# Substitutions in a minibinder against a Dyadobacter TlpA family protein

Target, a TlpA disulfide reductase family protein from Dyadobacter: MCRKQYKIFIICAMLIGCYSARAQPVEIKEGNVAPEIRVPNLKGDTIALSSLRGNLVLIDFWASWCAPCMEEQSELKQLYSKYGHLNGNVKGLRIFGVSLDSKKEAWKKAVRKYNLPWAQVSDLKFWTSPVAKDYQIEALPFNVIVDEQGVIIAMNLHGEALNDFVASYLKEK

Starting binder, 77 residues: MTIDEKFDKMEKMAKDIDPEDKEAQDYLRKVRRMYKDGIFKEENIKEFGEVFKDMVKNKPESKLADKADKFIDVIDE

Structure prediction before any mutation:
Amino acid sequence: MCRKQYKIFIICAMLIGCYSARAQPVEIKEGNVAPEIRVPNLKGDTIALSSLRGNLVLIDFWASWCAPCMEEQSELKQLYSKYGHLNGNVKGLRIFGVSLDSKKEAWKKAVRKYNLPWAQVSDLKFWTSPVAKDYQIEALPFNVIVDEQGVIIAMNLHGEALNDFVASYLKEK
Amino acid sequence: MTIDEKFDKMEKMAKDIDPEDKEAQDYLRKVRRMYKDGIFKEENIKEFGEVFKDMVKNKPESKLADKADKFIDVIDE
């Protein structure tokens, strides 16, 4: 009686439904592919995280209302100046700034005031952001570092630890 | 009312009104933690409240939807 229905239930869950429905199933941890981010920049153009494949990418989760995030931006600018694409380095550090602001004008003012030169995107949804949910973000500042294939290789590094990681990684490449 | 007392009241309200809406409870917990950690300032609490209200109003299965304005009332106290 129940074995045939149970068998059908298990096969459906294992082969089709569960695996297909888990396109973004994994925890945010080293060794996993980082969830895709596809949200608009300030011009309204949708920018995908996957468009940065081939580079070391620092995914910087920040917001204009986040005081420690804003204090960190000058350190990120120094890191980007040294290792970033803007210095003509074909393979170097890219930064993908993802704002958890809810108000476009506050986000825009912060990008302009701090002169943030890297890609900046936001869905303007604060903690209700699907991106924040996908990345399981509990607090800001938060970052994820992915390799050239989009695989997470470090998380939530700041200050000297971040600088040392980037320098070491790029020296070995 | 202090900010901690506001969060105590809002967290209790969320659990009392709809104990099954874990997303709403999680939102309040995360925002409170960020405030305690100095990540944002008191002036930002009203913006976070408006986002909370919009979130729960857009959840037809949540009993919080009809009470969303009461959370803003707590913030404004």

The site consists mostly of target loops, with an aromatic patch of Trp65, Phe126 and Trp127. The binder covers it with Tyr27, Val31 and Met34 of helix 2, loop residue Phe40, and Phe48 and Val51 of helix 3. Around it, binder Glu23 pairs with target Lys133, binder Arg29 and Lys30 with target Glu138, and binder Glu47 meets target Ser102 and Lys103.

All structures and changes in binding are computed, not measured. Each candidate carries substitutions in the binder and is compared with the reference, the best design so far.

## 1. p.Val31Ala/p.Gly49Leu/p.Met55Tyr/p.Ala68Pro

Set against the starting design, this candidate has superior predicted binding. Binder residue 31 trades target Phe126 for Trp127, which also gains contact with binder Phe40 and a backbone hydrogen bond from binder Tyr27. The smaller alanine may make room for the indole ring, although its effect is not isolated. Binder Tyr55 rests on target Thr128 as methionine did, and positions 49 and 68 make no lasting contact. All four substitutions carry forward.

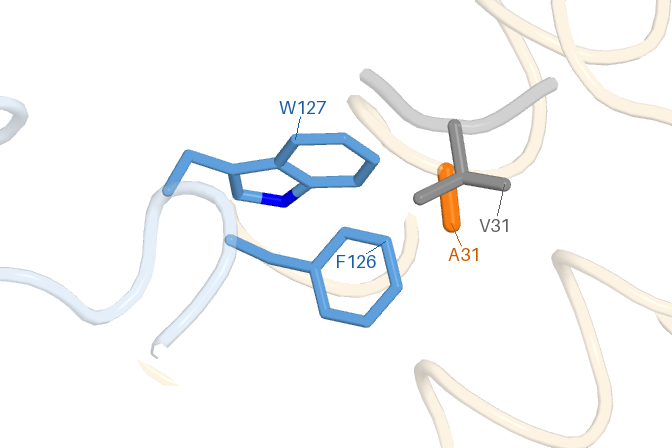
p.Val31Ala beside target Phe126 and Trp127, with the old side chain gray, the new one orange and target residues blue. Throughout, dashed lines are the polar contacts of just the one model drawn; the text counts only contacts that most of the models share.

## 2. p.Phe40Leu/p.Ala65Lys

Compared with the reference, this candidate shows a gain in predicted affinity. In the binder's loop, Leu40 keeps target Trp65 and Trp127 but gives up Phe126, while binder Lys65 has no steady partner on the target. Leucine may fit between the tryptophans more easily than a rigid ring, but the contacts do not establish the cause. Both substitutions are retained.

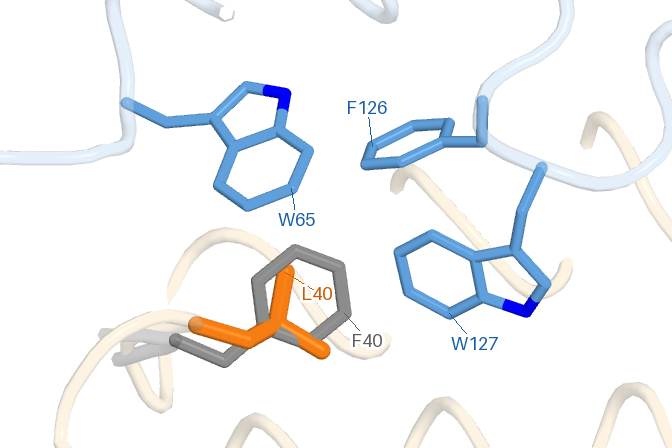
p.Phe40Leu with target Trp65, Phe126 and Trp127.

## 3. p.Lys30Gly/p.Asn44Lys/p.Phe48Leu/p.Asp76Glu

With these substitutions, the binder is predicted to underperform the reference badly, and no reliable complex emerges. In the reference, binder Lys30 lies against target Trp127, hydrogen-bonds to the Ile137 backbone and pairs with Glu138. Glycine can do none of this and tends to destabilize helices. Leu48 also removes a ring from target Phe126 and Trp127, whereas positions 44 and 76 had little or no contact to lose.

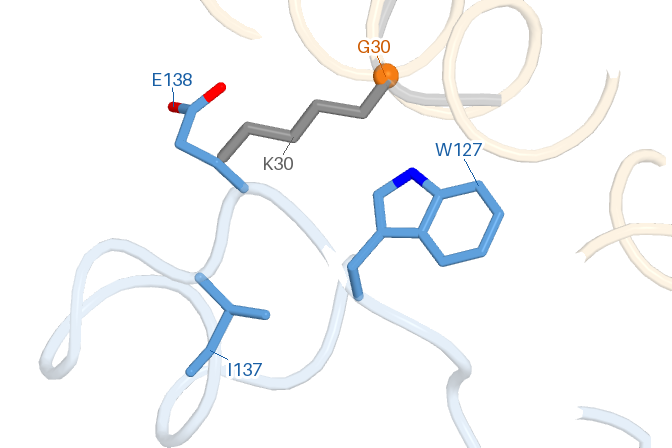
p.Lys30Gly laid onto the reference pose, with target Trp127, Ile137 and Glu138.

## 4. p.Arg33Asn/p.Glu47Lys

This pair appears strongly detrimental to predicted binding and leaves the binder's placement uncertain. Neutral Asn33 cannot reproduce the arginine's salt bridge to target Glu138. Binder Glu47 had hydrogen-bonded to target Ser102 and leaned on Lys103 and Phe126, so a lysine there could face charge repulsion.

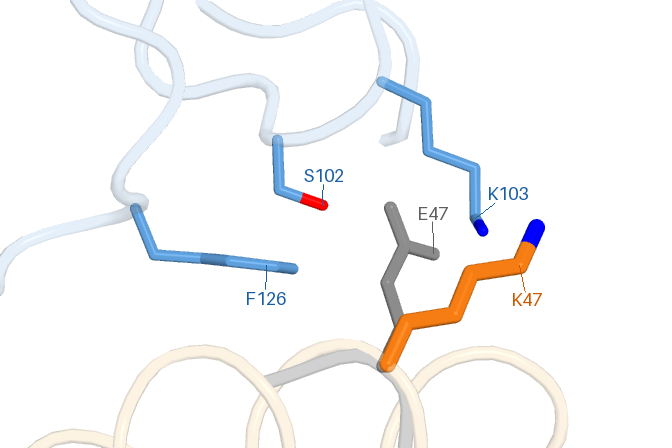
p.Glu47Lys laid onto the reference pose, with target Ser102, Lys103 and Phe126.

## 5. p.Glu23Arg/p.Lys30Arg/p.Glu47Asn/p.Phe48Tyr

Modelled binding proves far inferior to that of the reference, with no dependable pose. Binder Arg23 reverses the charge that paired with target Lys133, and Asn47 shortens and neutralizes the partner of target Ser102. Arg30 and Tyr48 are chemically milder changes, but cannot be judged separately here.

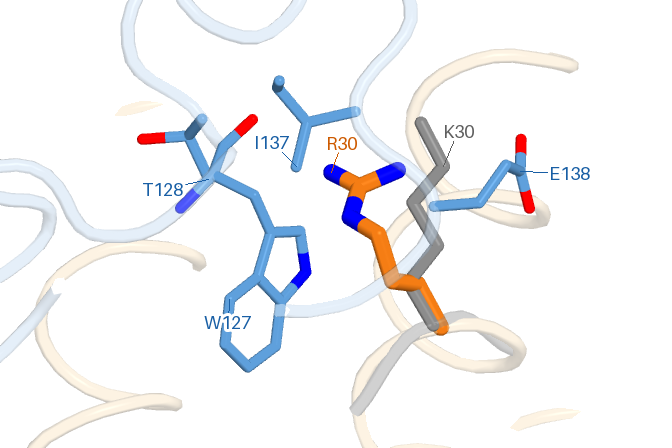
p.Lys30Arg laid onto the reference pose, with target Trp127, Thr128, Ile137 and Glu138.

## 6. p.Ala31Glu/p.Arg33Lys/p.Met34Trp/p.Glu47Arg

Relative to the reference, this candidate shows a large loss of predicted affinity and cannot be placed with confidence. Binder Glu31 puts a charge where alanine touched target Trp127. Trp34 probably crowds the space that flexible methionine filled among target Trp65, Trp127 and Ala139. Lys33 keeps its positive charge, but Arg47 brings one close to target Lys103.

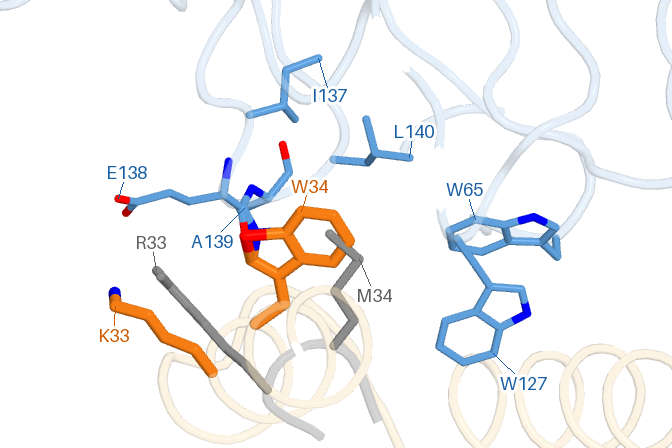
p.Met34Trp and p.Arg33Lys with target Trp65, Trp127 and Ile137 through Leu140.

## 7. p.Arg29Lys/p.Tyr55Val

With this pair in place, the binder is expected to fall far short of the reference, and its pose is unresolved. Binder Lys29 has less reach than the arginine that paired with target Glu138. Val55 may be too short to cover target Thr128, as both tyrosine and methionine did. These modest contacts do not fully explain so large a drop.

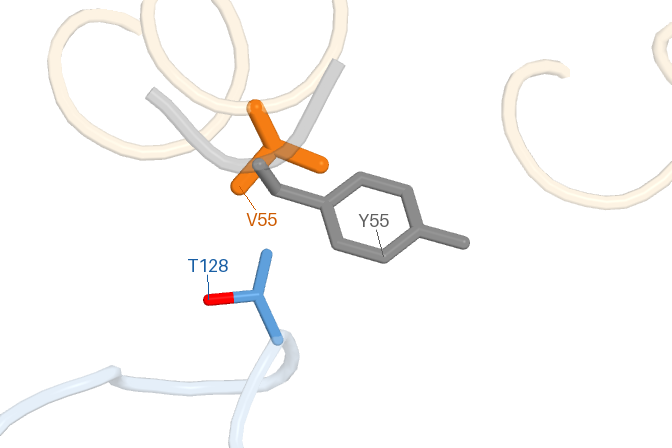
p.Tyr55Val with target Thr128.

## 8. p.Ala31Val/p.Arg33Lys

These substitutions appear very harmful to modelled binding. Binder Val31, restored from the starting sequence, only grazes target Trp127, and Lys33 loses the salt bridge to target Glu138 despite keeping the charge. Binder Tyr27 loses its backbone hydrogen bond to Trp127, Leu40 leaves that same residue, and Met34 leaves target Ala139. This partly reverses the changes in candidate 1, suggesting that alanine lets Trp127 seat better, though Lys33 may share responsibility.

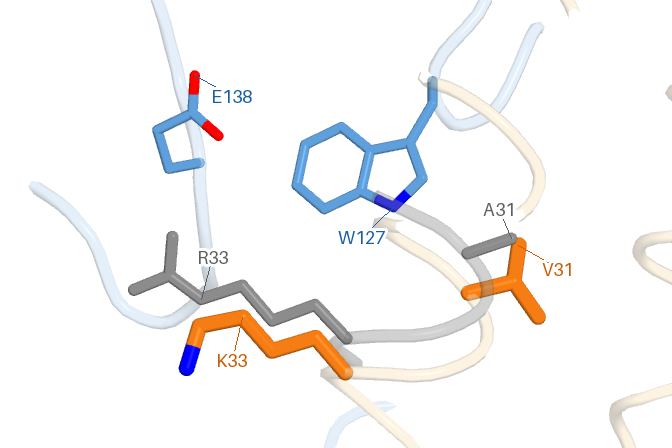
p.Ala31Val and p.Arg33Lys with target Trp127 and Glu138.

## 9. p.Arg29His/p.Ala31Lys/p.Phe48Asp/p.Val51Ala

Against the reference, predicted binding is greatly inferior, and no credible arrangement is found. Binder Lys31 and Asp48 introduce charges at the aromatic patch, where shedding their water would be costly. Ala51 offers less surface to target Lys125 and Phe126, and His29 is a poor salt-bridge partner for target Glu138.

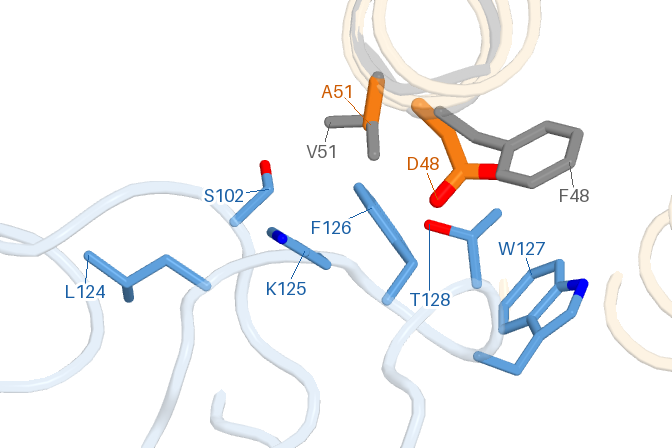
p.Val51Ala and p.Phe48Asp laid onto the reference pose, with target Ser102 and Leu124 through Thr128.

## 10. p.Glu23Gln/p.Tyr27Leu/p.Ala31Tyr/p.Val51Ile

This candidate shows a steep loss of computed affinity compared with the reference, and its pose is unreliable. Binder Tyr31 plausibly collides with target Trp127, and Gln23 cannot form the salt bridge to target Lys133. Leu27 reshapes the contact with target Trp127 and Thr128, while Ile51 adds bulk near target Phe126.

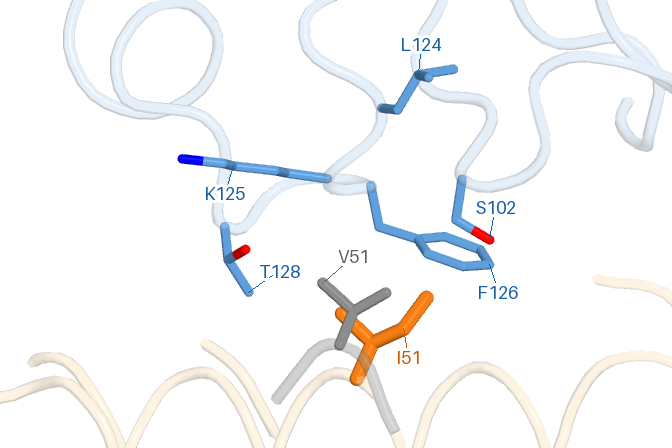
p.Val51Ile laid onto the reference pose, with target Ser102, Leu124, Lys125, Phe126 and Thr128.

## 11. p.Met34Ile/p.Phe48Gly

With these substitutions, the binder is predicted to trail the reference by a wide margin. Binder Ile34 retains methionine's partners, target Trp65, Trp127 and Ala139, but Gly48 loses Trp127 and scarcely reaches Phe126. Binder Lys30 also leaves target Trp127, and Val51 leaves target Lys125. The missing phenyl ring is the likelier cause, since it would leave a hollow over the aromatic patch.

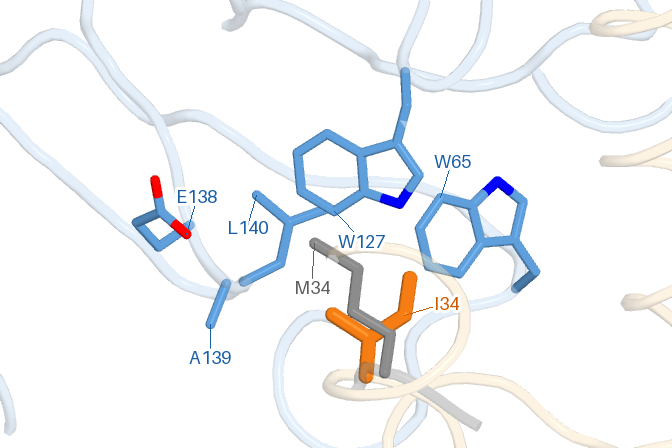
p.Met34Ile with target Trp65, Trp127, Glu138, Ala139 and Leu140.

## 12. p.Glu23Asp/p.Asn44Leu/p.Phe48Val/p.Val51Gln

This combination appears highly unfavorable to predicted binding. Binder Asp23 still pairs with target Lys133, and Leu44 settles against target Trp65. However, Val48 keeps only target Phe126, and polar Gln51 abandons target Lys125 and Phe126 to brush Ser102. Binder Leu40 loses target Trp127, and Glu47 loses Phe126 as Tyr27 gains it. Poorer coverage of the aromatic patch probably outweighs the new contacts.

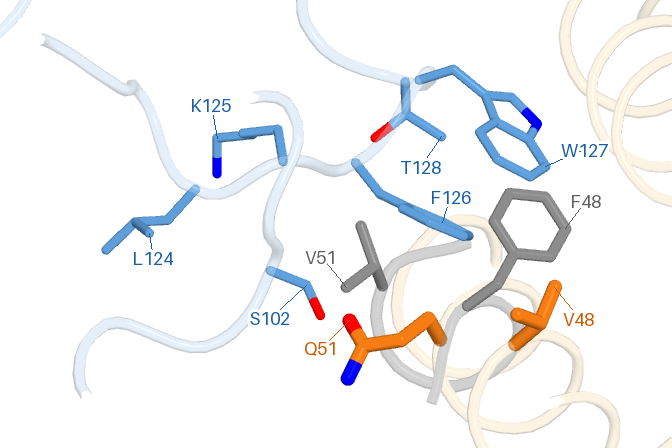
p.Val51Gln and p.Phe48Val with target Ser102 and Leu124 through Thr128.

## 13. p.Glu23Lys/p.Val51Ala

Set against the reference, this variant has much weaker predicted binding and no trustworthy pose. Binder Lys23 replaces attraction to target Lys133 with likely repulsion, while Ala51 pares back the side chain that met target Lys125 and Phe126. Either could account for the loss.

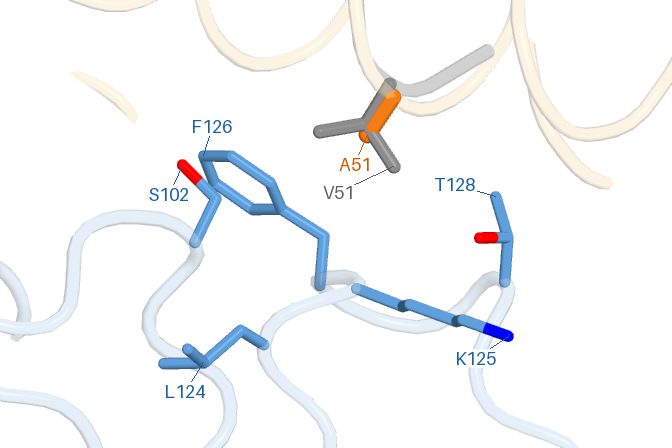
p.Val51Ala laid onto the reference pose, with target Ser102, Leu124, Lys125, Phe126 and Thr128.

## 14. p.Tyr27Gln/p.Asp37Lys

In comparison with the reference, this candidate gains predicted affinity. Binder Gln27 preserves the packing against target Trp127 and Thr128 and the backbone hydrogen bond to Trp127, and adds a further hydrogen bond to that residue. Its amide may suit this edge of the patch, although Lys37, which makes no stable target contact, could contribute indirectly. The gain comes even though binder Lys30 loses its salt bridge to target Glu138. Both substitutions join the reference.

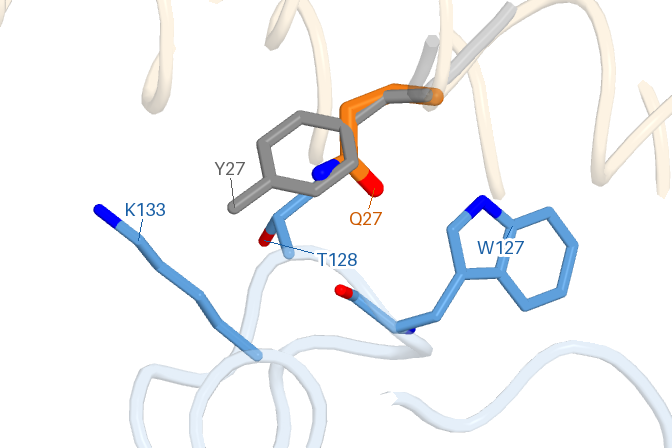
p.Tyr27Gln with target Trp127, Thr128 and Lys133.

## 15. p.Ile39Ala/p.Glu47Leu

With this pair in place, the binder is expected to underperform the reference severely. Binder Ile39 sat against target Cys66 and Leu140, whereas alanine only skims them and their neighbors. Leu47 keeps target Phe126 but loses Lys103 and the hydrogen bond to Ser102. Binder Lys30 gains packing against target Glu138, apparently too little to compensate.

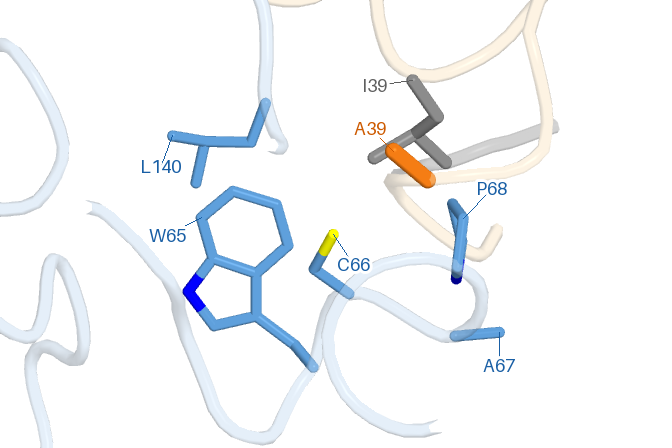
p.Ile39Ala with target Trp65, Cys66, Ala67, Pro68 and Leu140.

## What the target asks of a binder

Candidate 14, which also carries the substitutions of candidates 1 and 2, is the best design. Its interface is modelled with confidence, and its predicted binding far exceeds that of the starting binder.

Final sequence: MTIDEKFDKMEKMAKDIDPEDKEAQDQLRKARRMYKKGILKEENIKEFLEVFKDYVKNKPESKLKDKPDKFIDVIDE

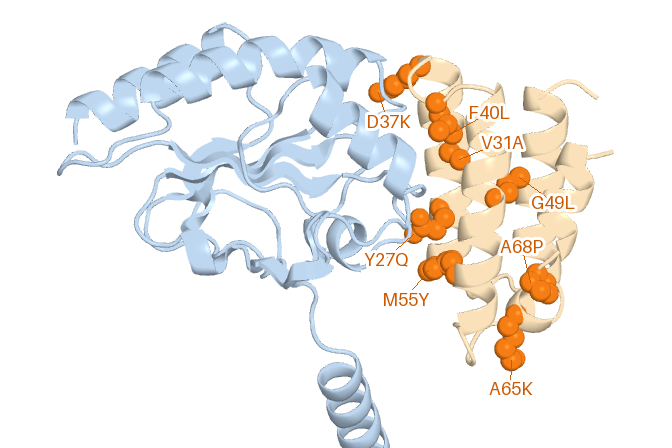
The final complex, with the target pale blue, the binder pale orange and side chains that differ from the start as orange spheres.

The predictions favor a fitted hydrophobic cover for target Trp65, Phe126 and Trp127: a small alanine at binder position 31, flexible Met34, aliphatic Leu40 and Val51, and aromatic Phe48. Beside it, binder Ile39 supplies nonpolar bulk for target Cys66 and Leu140, and Tyr55 reaches target Thr128.

At the rim they favor matched polar groups: binder Glu23 for target Lys133, Gln27 for Trp127, Lys30 for the Ile137 backbone, Arg33 for Glu138, and Glu47 for Ser102 and Lys103.

Because substitutions always came in groups, each preference is an inference. The predictions argue against bulk or charge at binder position 31, smaller side chains at 39, 48, 51 or 55, positive charge at 23 or 47, and assuming that lysine can stand in for Arg33.